Student: The target is a DUF465 domain-containing protein from unclassified Acidobacteriota: MVHIQEDLKRTLSESHEEYRKLLAEHASCENRLQELQGKAILNDSERLESINIKKQKLFLKDRMEAILRHHMERTSSAGVRS

The starting binder is a nanobody: DVQLVESGGGLVQPGGSLRLSCAASGRTSGINAMGWFRQAPGKEREFIGAIYGKSGITYYALSEKGRFTISRDNSKNTLYLQMNSLRPEDTAVYYCAAAQFFFGFPPESFDYWGQGTLVTVSS

In silico complex, binder last:
């Protein structure tokens, strides 16, 4: 299970355009969040930005998981029918 | 501090096509997402879809059924809406909106709004 899921994620990151774009955007969010977390003091705008980045990361992760689930289902269905 | 100006609206026959544009100006560096909404007379504003992220990820409302395509020209800070197979029920004011963040909906997540451009689909 873990190996199959990791193999599929690797394949999608290399060959699936939308999944690749989602990964890149998620990484961008993570980098910005780390920058904010490294600051000693955040102003009100930066605190709101941190909250919204976390929400956007969750949205991106949900999109990536939906793609992953769809491809896992197709792989399972194709195997049964063959 | 961000201005959005829609253009390309007008009268079109059923089955026709129309391309809307939205030019963004001002302090656009904080904008991560741009989207289209529409509002028919007497109805609530309806989300059409958005494009977000550096590389341009699109997200469409389920009701679109593939007739509309959103694209963006990053070098011009311009958002487009290509509308095909237009129907009388597509008659509405179309609004461009922009946001720093996008999490899949709703209107309050968009910080800036254009004045709208009228699209009339009538024979």
């Amino acid at each position: 299970m873990v190996h199959i899921q990791e193999d599929l994620k690797r394949t999608l990151s290399e060959s699936h355009e939308e999944y690749r774009k989602l990964l890149a955007e998620h990484a961008s969010c993570e980098n910005r969040l780390q920058e904010l977390q490294g600051k000693a003091i955040l102003n009100d705008s930066e605190r709101l930005e941190s909250i919204n980045i976390k929400k956007q990361k969750l949205f991106l992760k949900d999109r990536m998981e939906a793609i992953l689930r769809h491809h896992m289902e197709r792989t399972s269905s194709a195997g049964v029918r063959s | 501090d961000v201005q959005l100006v829609e253009s390309g609206g007008g009268l079109v026959q059923p089955g026709g096509s129309l391309r809307l544009s939205c030019a963004a100006s001002g302090r656009t560096s904080g904008i991560n997402a741009m989207g289209w909404f529409r509002q028919a007379p007497g109805k609530e504003r309806e989300f059409i879809g958005a494009i977000y992220g550096k590389s341009g990820i699109t997200y469409y409302a389920l009701s679109e059924k593939g007739r509309f395509t959103i694209s963006r020209d990053n070098s011009k800070n311009t958002l487009y809406l290509q509308m095909n197979s237009l129907r009388p029920e597509d008659t509405a004011v179309y609004y461009c909106a922009a946001a720093q963040f996008f999490f899949g909906f709703p209107p309050e997540s968009f910080d800036y709004w254009g004045q709208g451009t009228l699209v009339t689909v009538s024979s």

How does it sit?

Tutor: Against the target's helices. Numbering each chain sequentially, CDR2 residues K54 to I57 meet target K21, L22 and E25, while binder Y52 and Y59 lie against target F59. In CDR3, F101, F102 and F103 cover the target from E49 to F59, and CDR1's N32 hydrogen-bonds to target Q56. All structures and outcomes here are computed predictions about the interface, not measurements.

Student: Does the Y52->M variant bind more tightly than the starting design?

Tutor: No; predicted binding is far weaker. Binder Y52 rests against target F59 and L60, and methionine yields no reliable pose. A flexible chain may be a poor substitute for the ring.

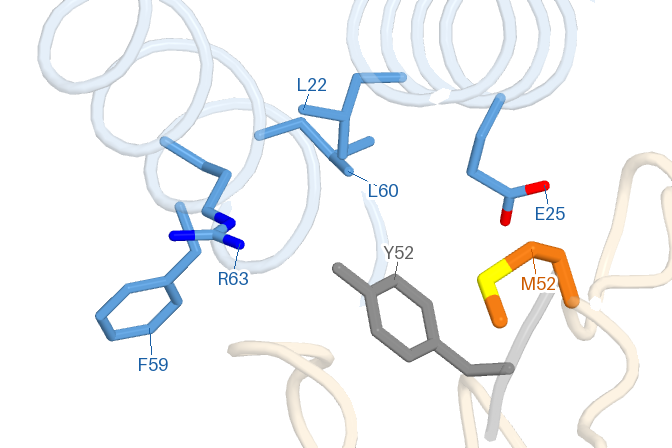
Y52->M (old side chain gray, new orange) near target L22, E25, F59, L60 and R63 (blue). The close-ups each come from a single predicted structure, whose polar contacts are dashed; only those that persist from model to model count as bonds in the text.

Student: Do N32->D and F102->I together leave the target bound more firmly?

Tutor: No, far less firmly in the prediction. Both original residues hydrogen-bond to target Q56, F102 through its backbone, and F102 also touches target F59. The variant has no convincing placement, and either substitution could be responsible.

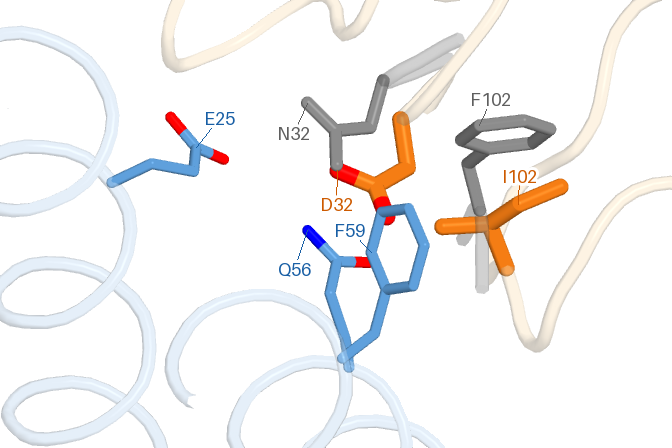
N32->D and F102->I near target E25, Q56 and F59.

Student: I57->T would impair recognition. True?

Tutor: True, predicted recognition is severely impaired. Binder I57 lies against target K21, L22 and E25. Smaller, polar threonine probably covers their nonpolar parts less well, though its pose is uncertain.

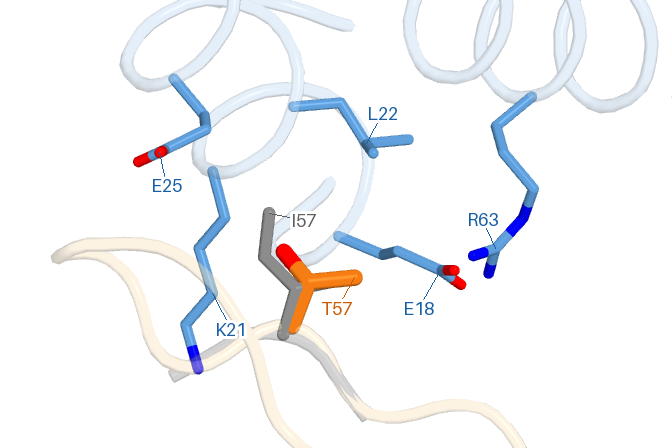
I57->T near target K21, L22 and E25.

Student: Does the Q100->N variant bind more tightly?

Tutor: Yes, it is predicted to, and becomes the running best. This CDR3 position only grazes target Q56 with either amide. Binder F101 and F102 gain packing against Q56, and Y52 trades target L60 for L22. Binder G56 loses its backbone hydrogen bond to target K21, and Y59 leaves target F59. The shorter side chain may help indirectly, by letting the loop settle.

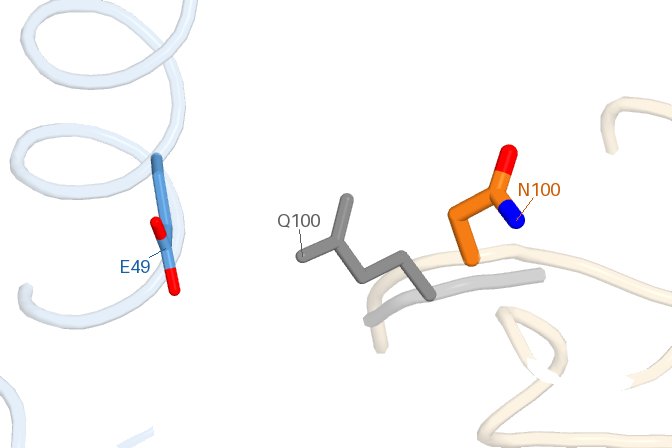
Q100->N with target E49.

Student: With N100 carried forward, does F101->N hold the target more firmly?

Tutor: No, the modelled hold is far weaker. Binder F101 spans target E49, N52 and Q56, whereas asparagine gives no dependable pose. Even these polar residues seem to favor a broad ring against them.

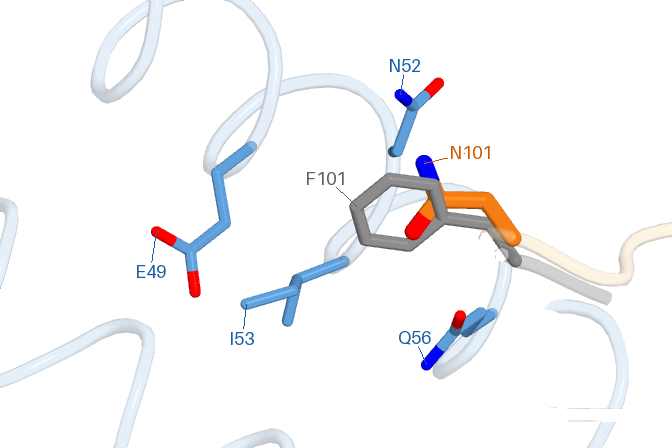
F101->N near target E49, N52, I53 and Q56.

Student: G104->Y would impair recognition. Is that so?

Tutor: Yes, computed recognition falls sharply. CDR3's G104 just brushes target F59. Tyrosine leaves the docking unresolved, perhaps because the loop needs glycine's small size or flexibility.

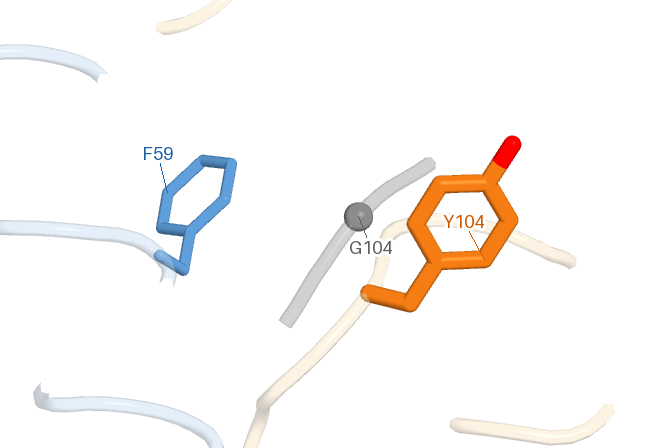
G104->Y beside target F59.

Student: Is binding tighter with F102->T?

Tutor: No; it is expected to be much weaker. Binder F102 now nestles against target Q56, F59 and L60, with a backbone hydrogen bond to Q56. Threonine, which gives no trustworthy pose, is probably too small and polar for that patch.

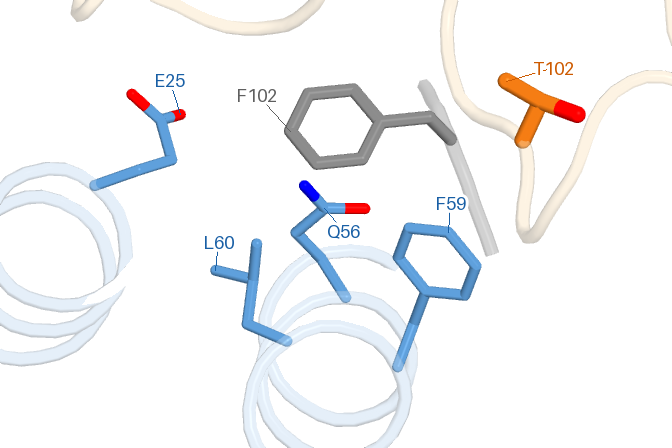
F102->T near target Q56, F59 and L60.

Student: I'm curious whether Y52->K with F105->I gives a firmer hold.

Tutor: No, a far looser one is predicted, with no settled pose. Binder Y52 touches target L22 and F59, and CDR3's F105 also meets F59. Removing both rings may uncover that hydrophobic surface, but their effects can't be separated.

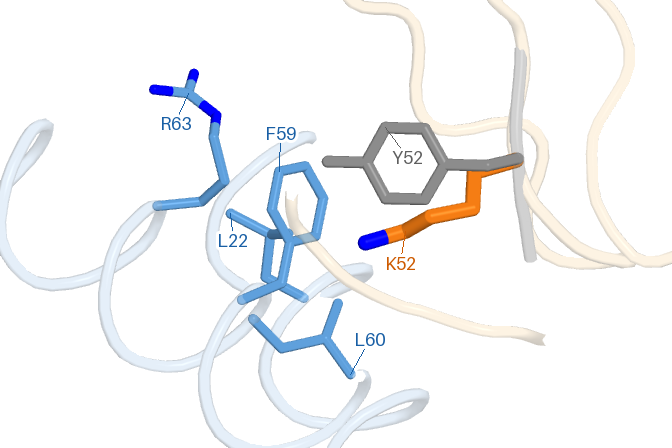
Y52->K near target L22, F59, L60 and R63.

Student: F101->S would harm recognition. True?

Tutor: True, and greatly, as modelled. Serine yields no credible pose in place of the ring's contacts with target E49, N52 and Q56. Like asparagine, it probably offers too little surface.

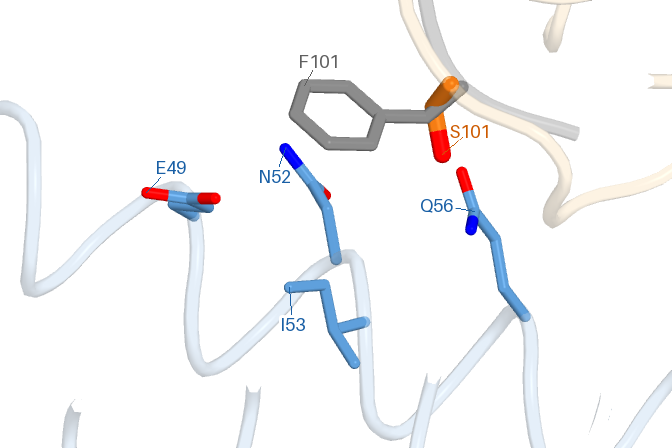
F101->S near target E49, N52, I53 and Q56.

Student: Does Y52->M tighten binding now that N100 is present?

Tutor: No; predicted binding is again far weaker. Here the tyrosine lies against target L22 and F59, and the methionine variant can't be placed reliably. Hydrophobicity alone seems insufficient.

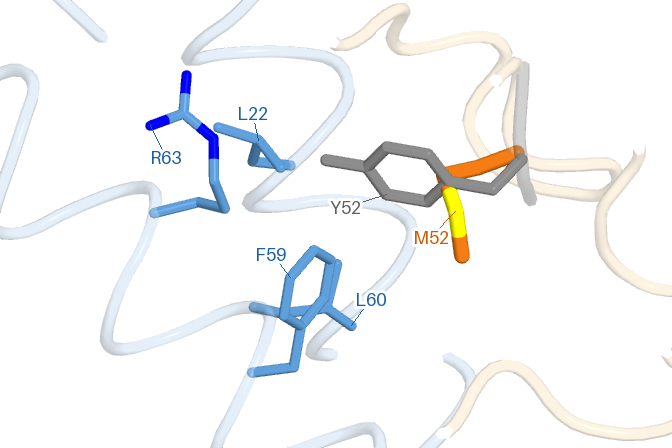
Y52->M near target L22, F59, L60 and R63.

Student: Does G53->L leave the target bound more firmly?

Tutor: No, much less firmly, by prediction. Binder G53 scarcely reaches target E25, and leucine gives no clear pose. The contacts don't explain this, though a bulky side chain might distort CDR2.

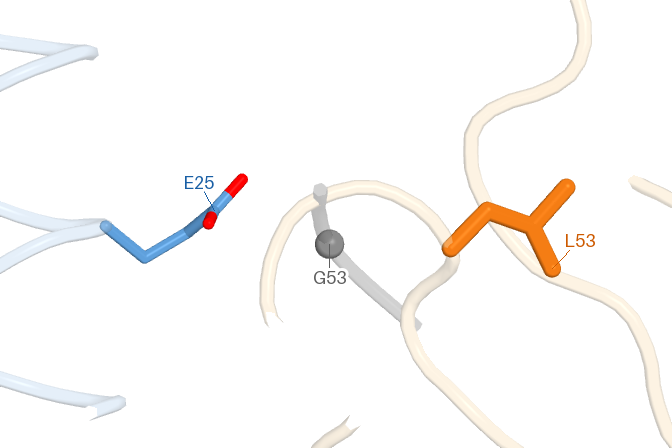
G53->L beside target E25.

Student: I57->W with F102->Q would impair recognition. True?

Tutor: True, the expected loss is large. Binder I57 covers target K21 and L22, while F102 covers Q56, F59 and L60; the variant's placement is uncertain. Tryptophan's bulk, glutamine's polarity or both could be the cause.

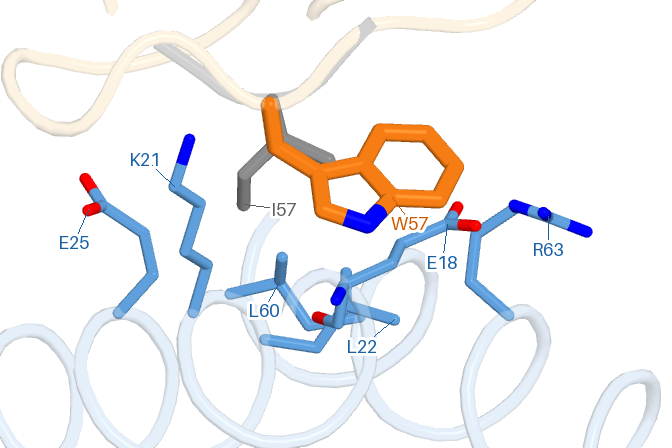
I57->W near target E18, K21, L22 and E25.

Student: Does the F105->Y variant bind more tightly?

Tutor: No, predicted binding is essentially unchanged, so the running best keeps F105. With the added hydroxyl, the ring loses steady contact with target F59. Binder Y59 picks up F59, and F101 reaches target I53, but Y52 leaves target L22, and F101 and F102 stop packing against target Q56. These shifts may cancel out.

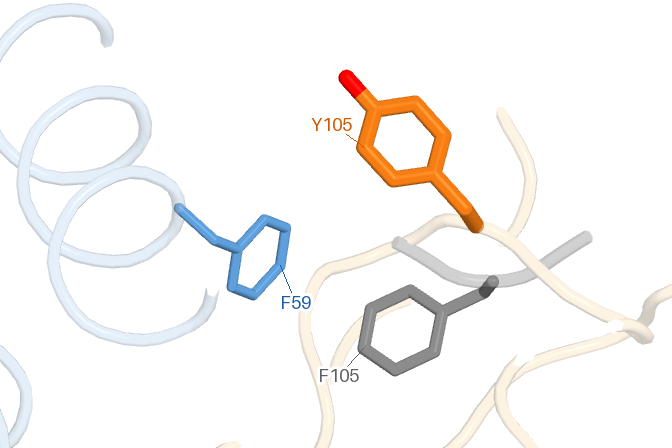
F105->Y beside target F59.

Student: Do G56->Y and F101->Y give a firmer hold?

Tutor: Yes, the modelled hold is firmer, and both join the running best. Binder Y56 only skims target K21, as glycine does, and Y101 keeps the ring contacts with target E49, N52 and Q56. Binder S55 gains a backbone hydrogen bond to target E25, while Y52 loses target L22. That bond may help, but neither substitution can be credited alone.

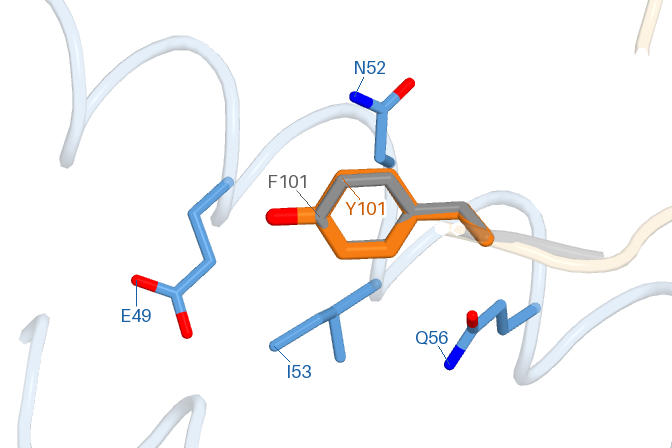
F101->Y near target E49, N52, I53 and Q56.

Student: F102->L would impair recognition. Is that true?

Tutor: Yes, predicted recognition is impaired. Binder F102 touches target E25, Q56, F59 and L60. Leucine keeps the backbone hydrogen bond to Q56 but packs only against F59, suggesting that it underfills the site. Binder S55's backbone bond also moves from target E25 to K21, and Y101 loses target Q56.

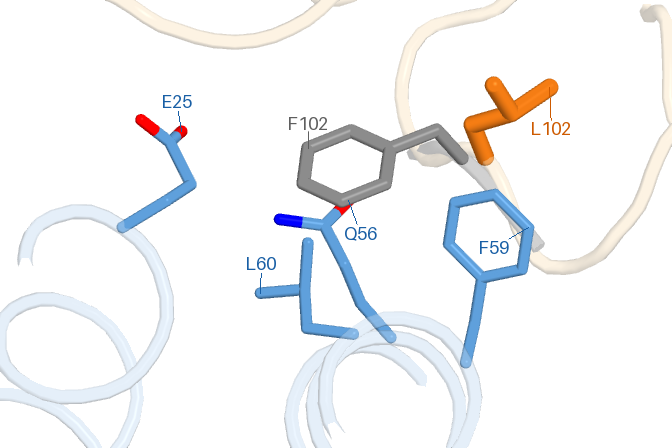
F102->L near target E25, Q56, F59 and L60.

Student: Is binding tighter with Y52->P and K54->E?

Tutor: No; computed binding is far weaker, with no dependable pose. Binder Y52 rests on target F59, and K54 hydrogen-bonds to target S28 and, through the backbone, E25. Proline may bend the loop, or glutamate may repel E25.

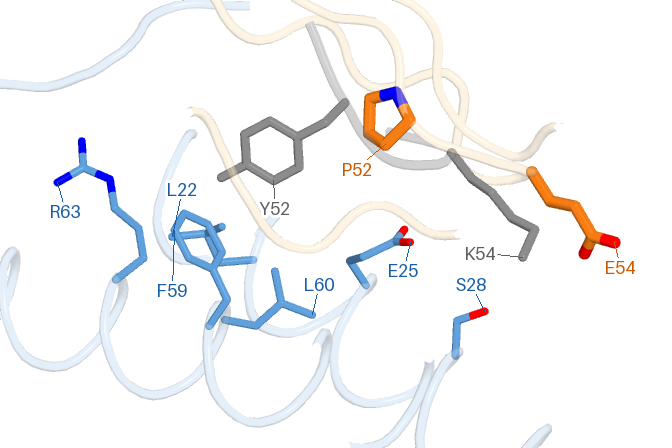
Y52->P and K54->E near target E25, S28 and F59.

Student: Does S55->H leave the target bound more firmly?

Tutor: Yes, more firmly in the prediction, making it the running best. Binder H55 retains serine's contact with target K21 and backbone bond to E25, then adds packing against A24 and another hydrogen bond to E25. A ring that can donate a hydrogen bond plausibly suits this acidic spot. Binder I57 also reaches target E25, although K54 loses its bond to target S28.

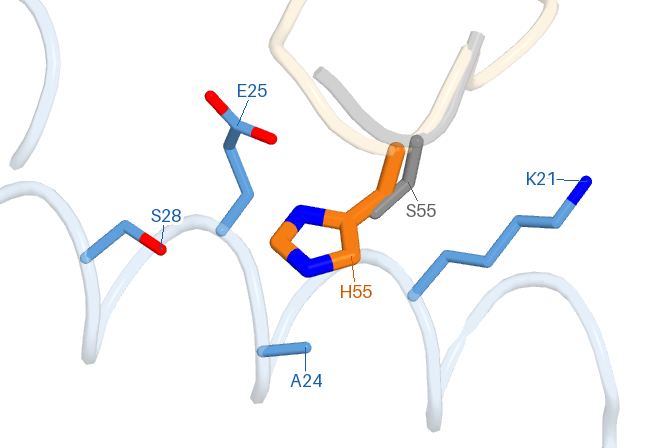
S55->H near target K21, A24, E25 and S28.

Student: Which design is best overall?

Tutor: The one carrying S55->H, G56->Y, Q100->N and F101->Y: DVQLVESGGGLVQPGGSLRLSCAASGRTSGINAMGWFRQAPGKEREFIGAIYGKHYITYYALSEKGRFTISRDNSKNTLYLQMNSLRPEDTAVYYCAAANYFFGFPPESFDYWGQGTLVTVSS

It is predicted to bind far better than the starting design, with moderate confidence in its interface.

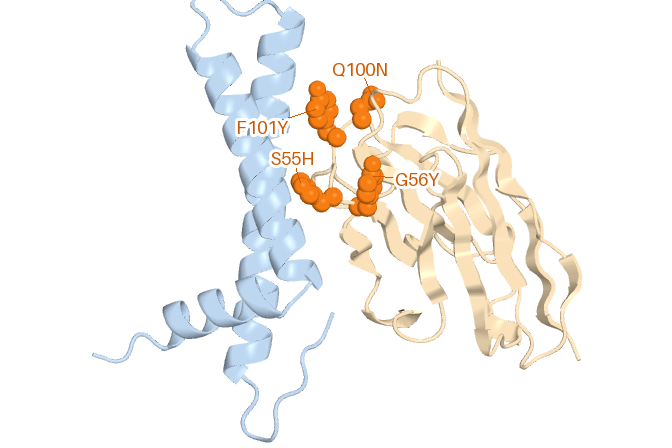
The final complex, target pale blue and binder pale orange, with substituted side chains as orange spheres.

Student: What does this target want from a binder?

Tutor: The predictions favor aromatic rings around target Q56 and F59. Binder position 102 prefers phenylalanine to leucine or threonine, and position 52 prefers tyrosine to methionine. Position 101 suits phenylalanine or tyrosine, and 105 tolerates either. Binder F103 lies against target N52, K55 and Q56, and Y59 against target R63, though neither is tested by substitution.

Around target K21 to E25, they favor isoleucine at binder 57 and histidine at 55, with CDR2's backbone hydrogen bonds to E25 intact. They also favor binder N100, and Y56 when paired with Y101, although positions 56 and 100 hardly touch the target. They disfavor small polar residues at binder 57, 101 and 102, and bulky replacements for G53 and G104.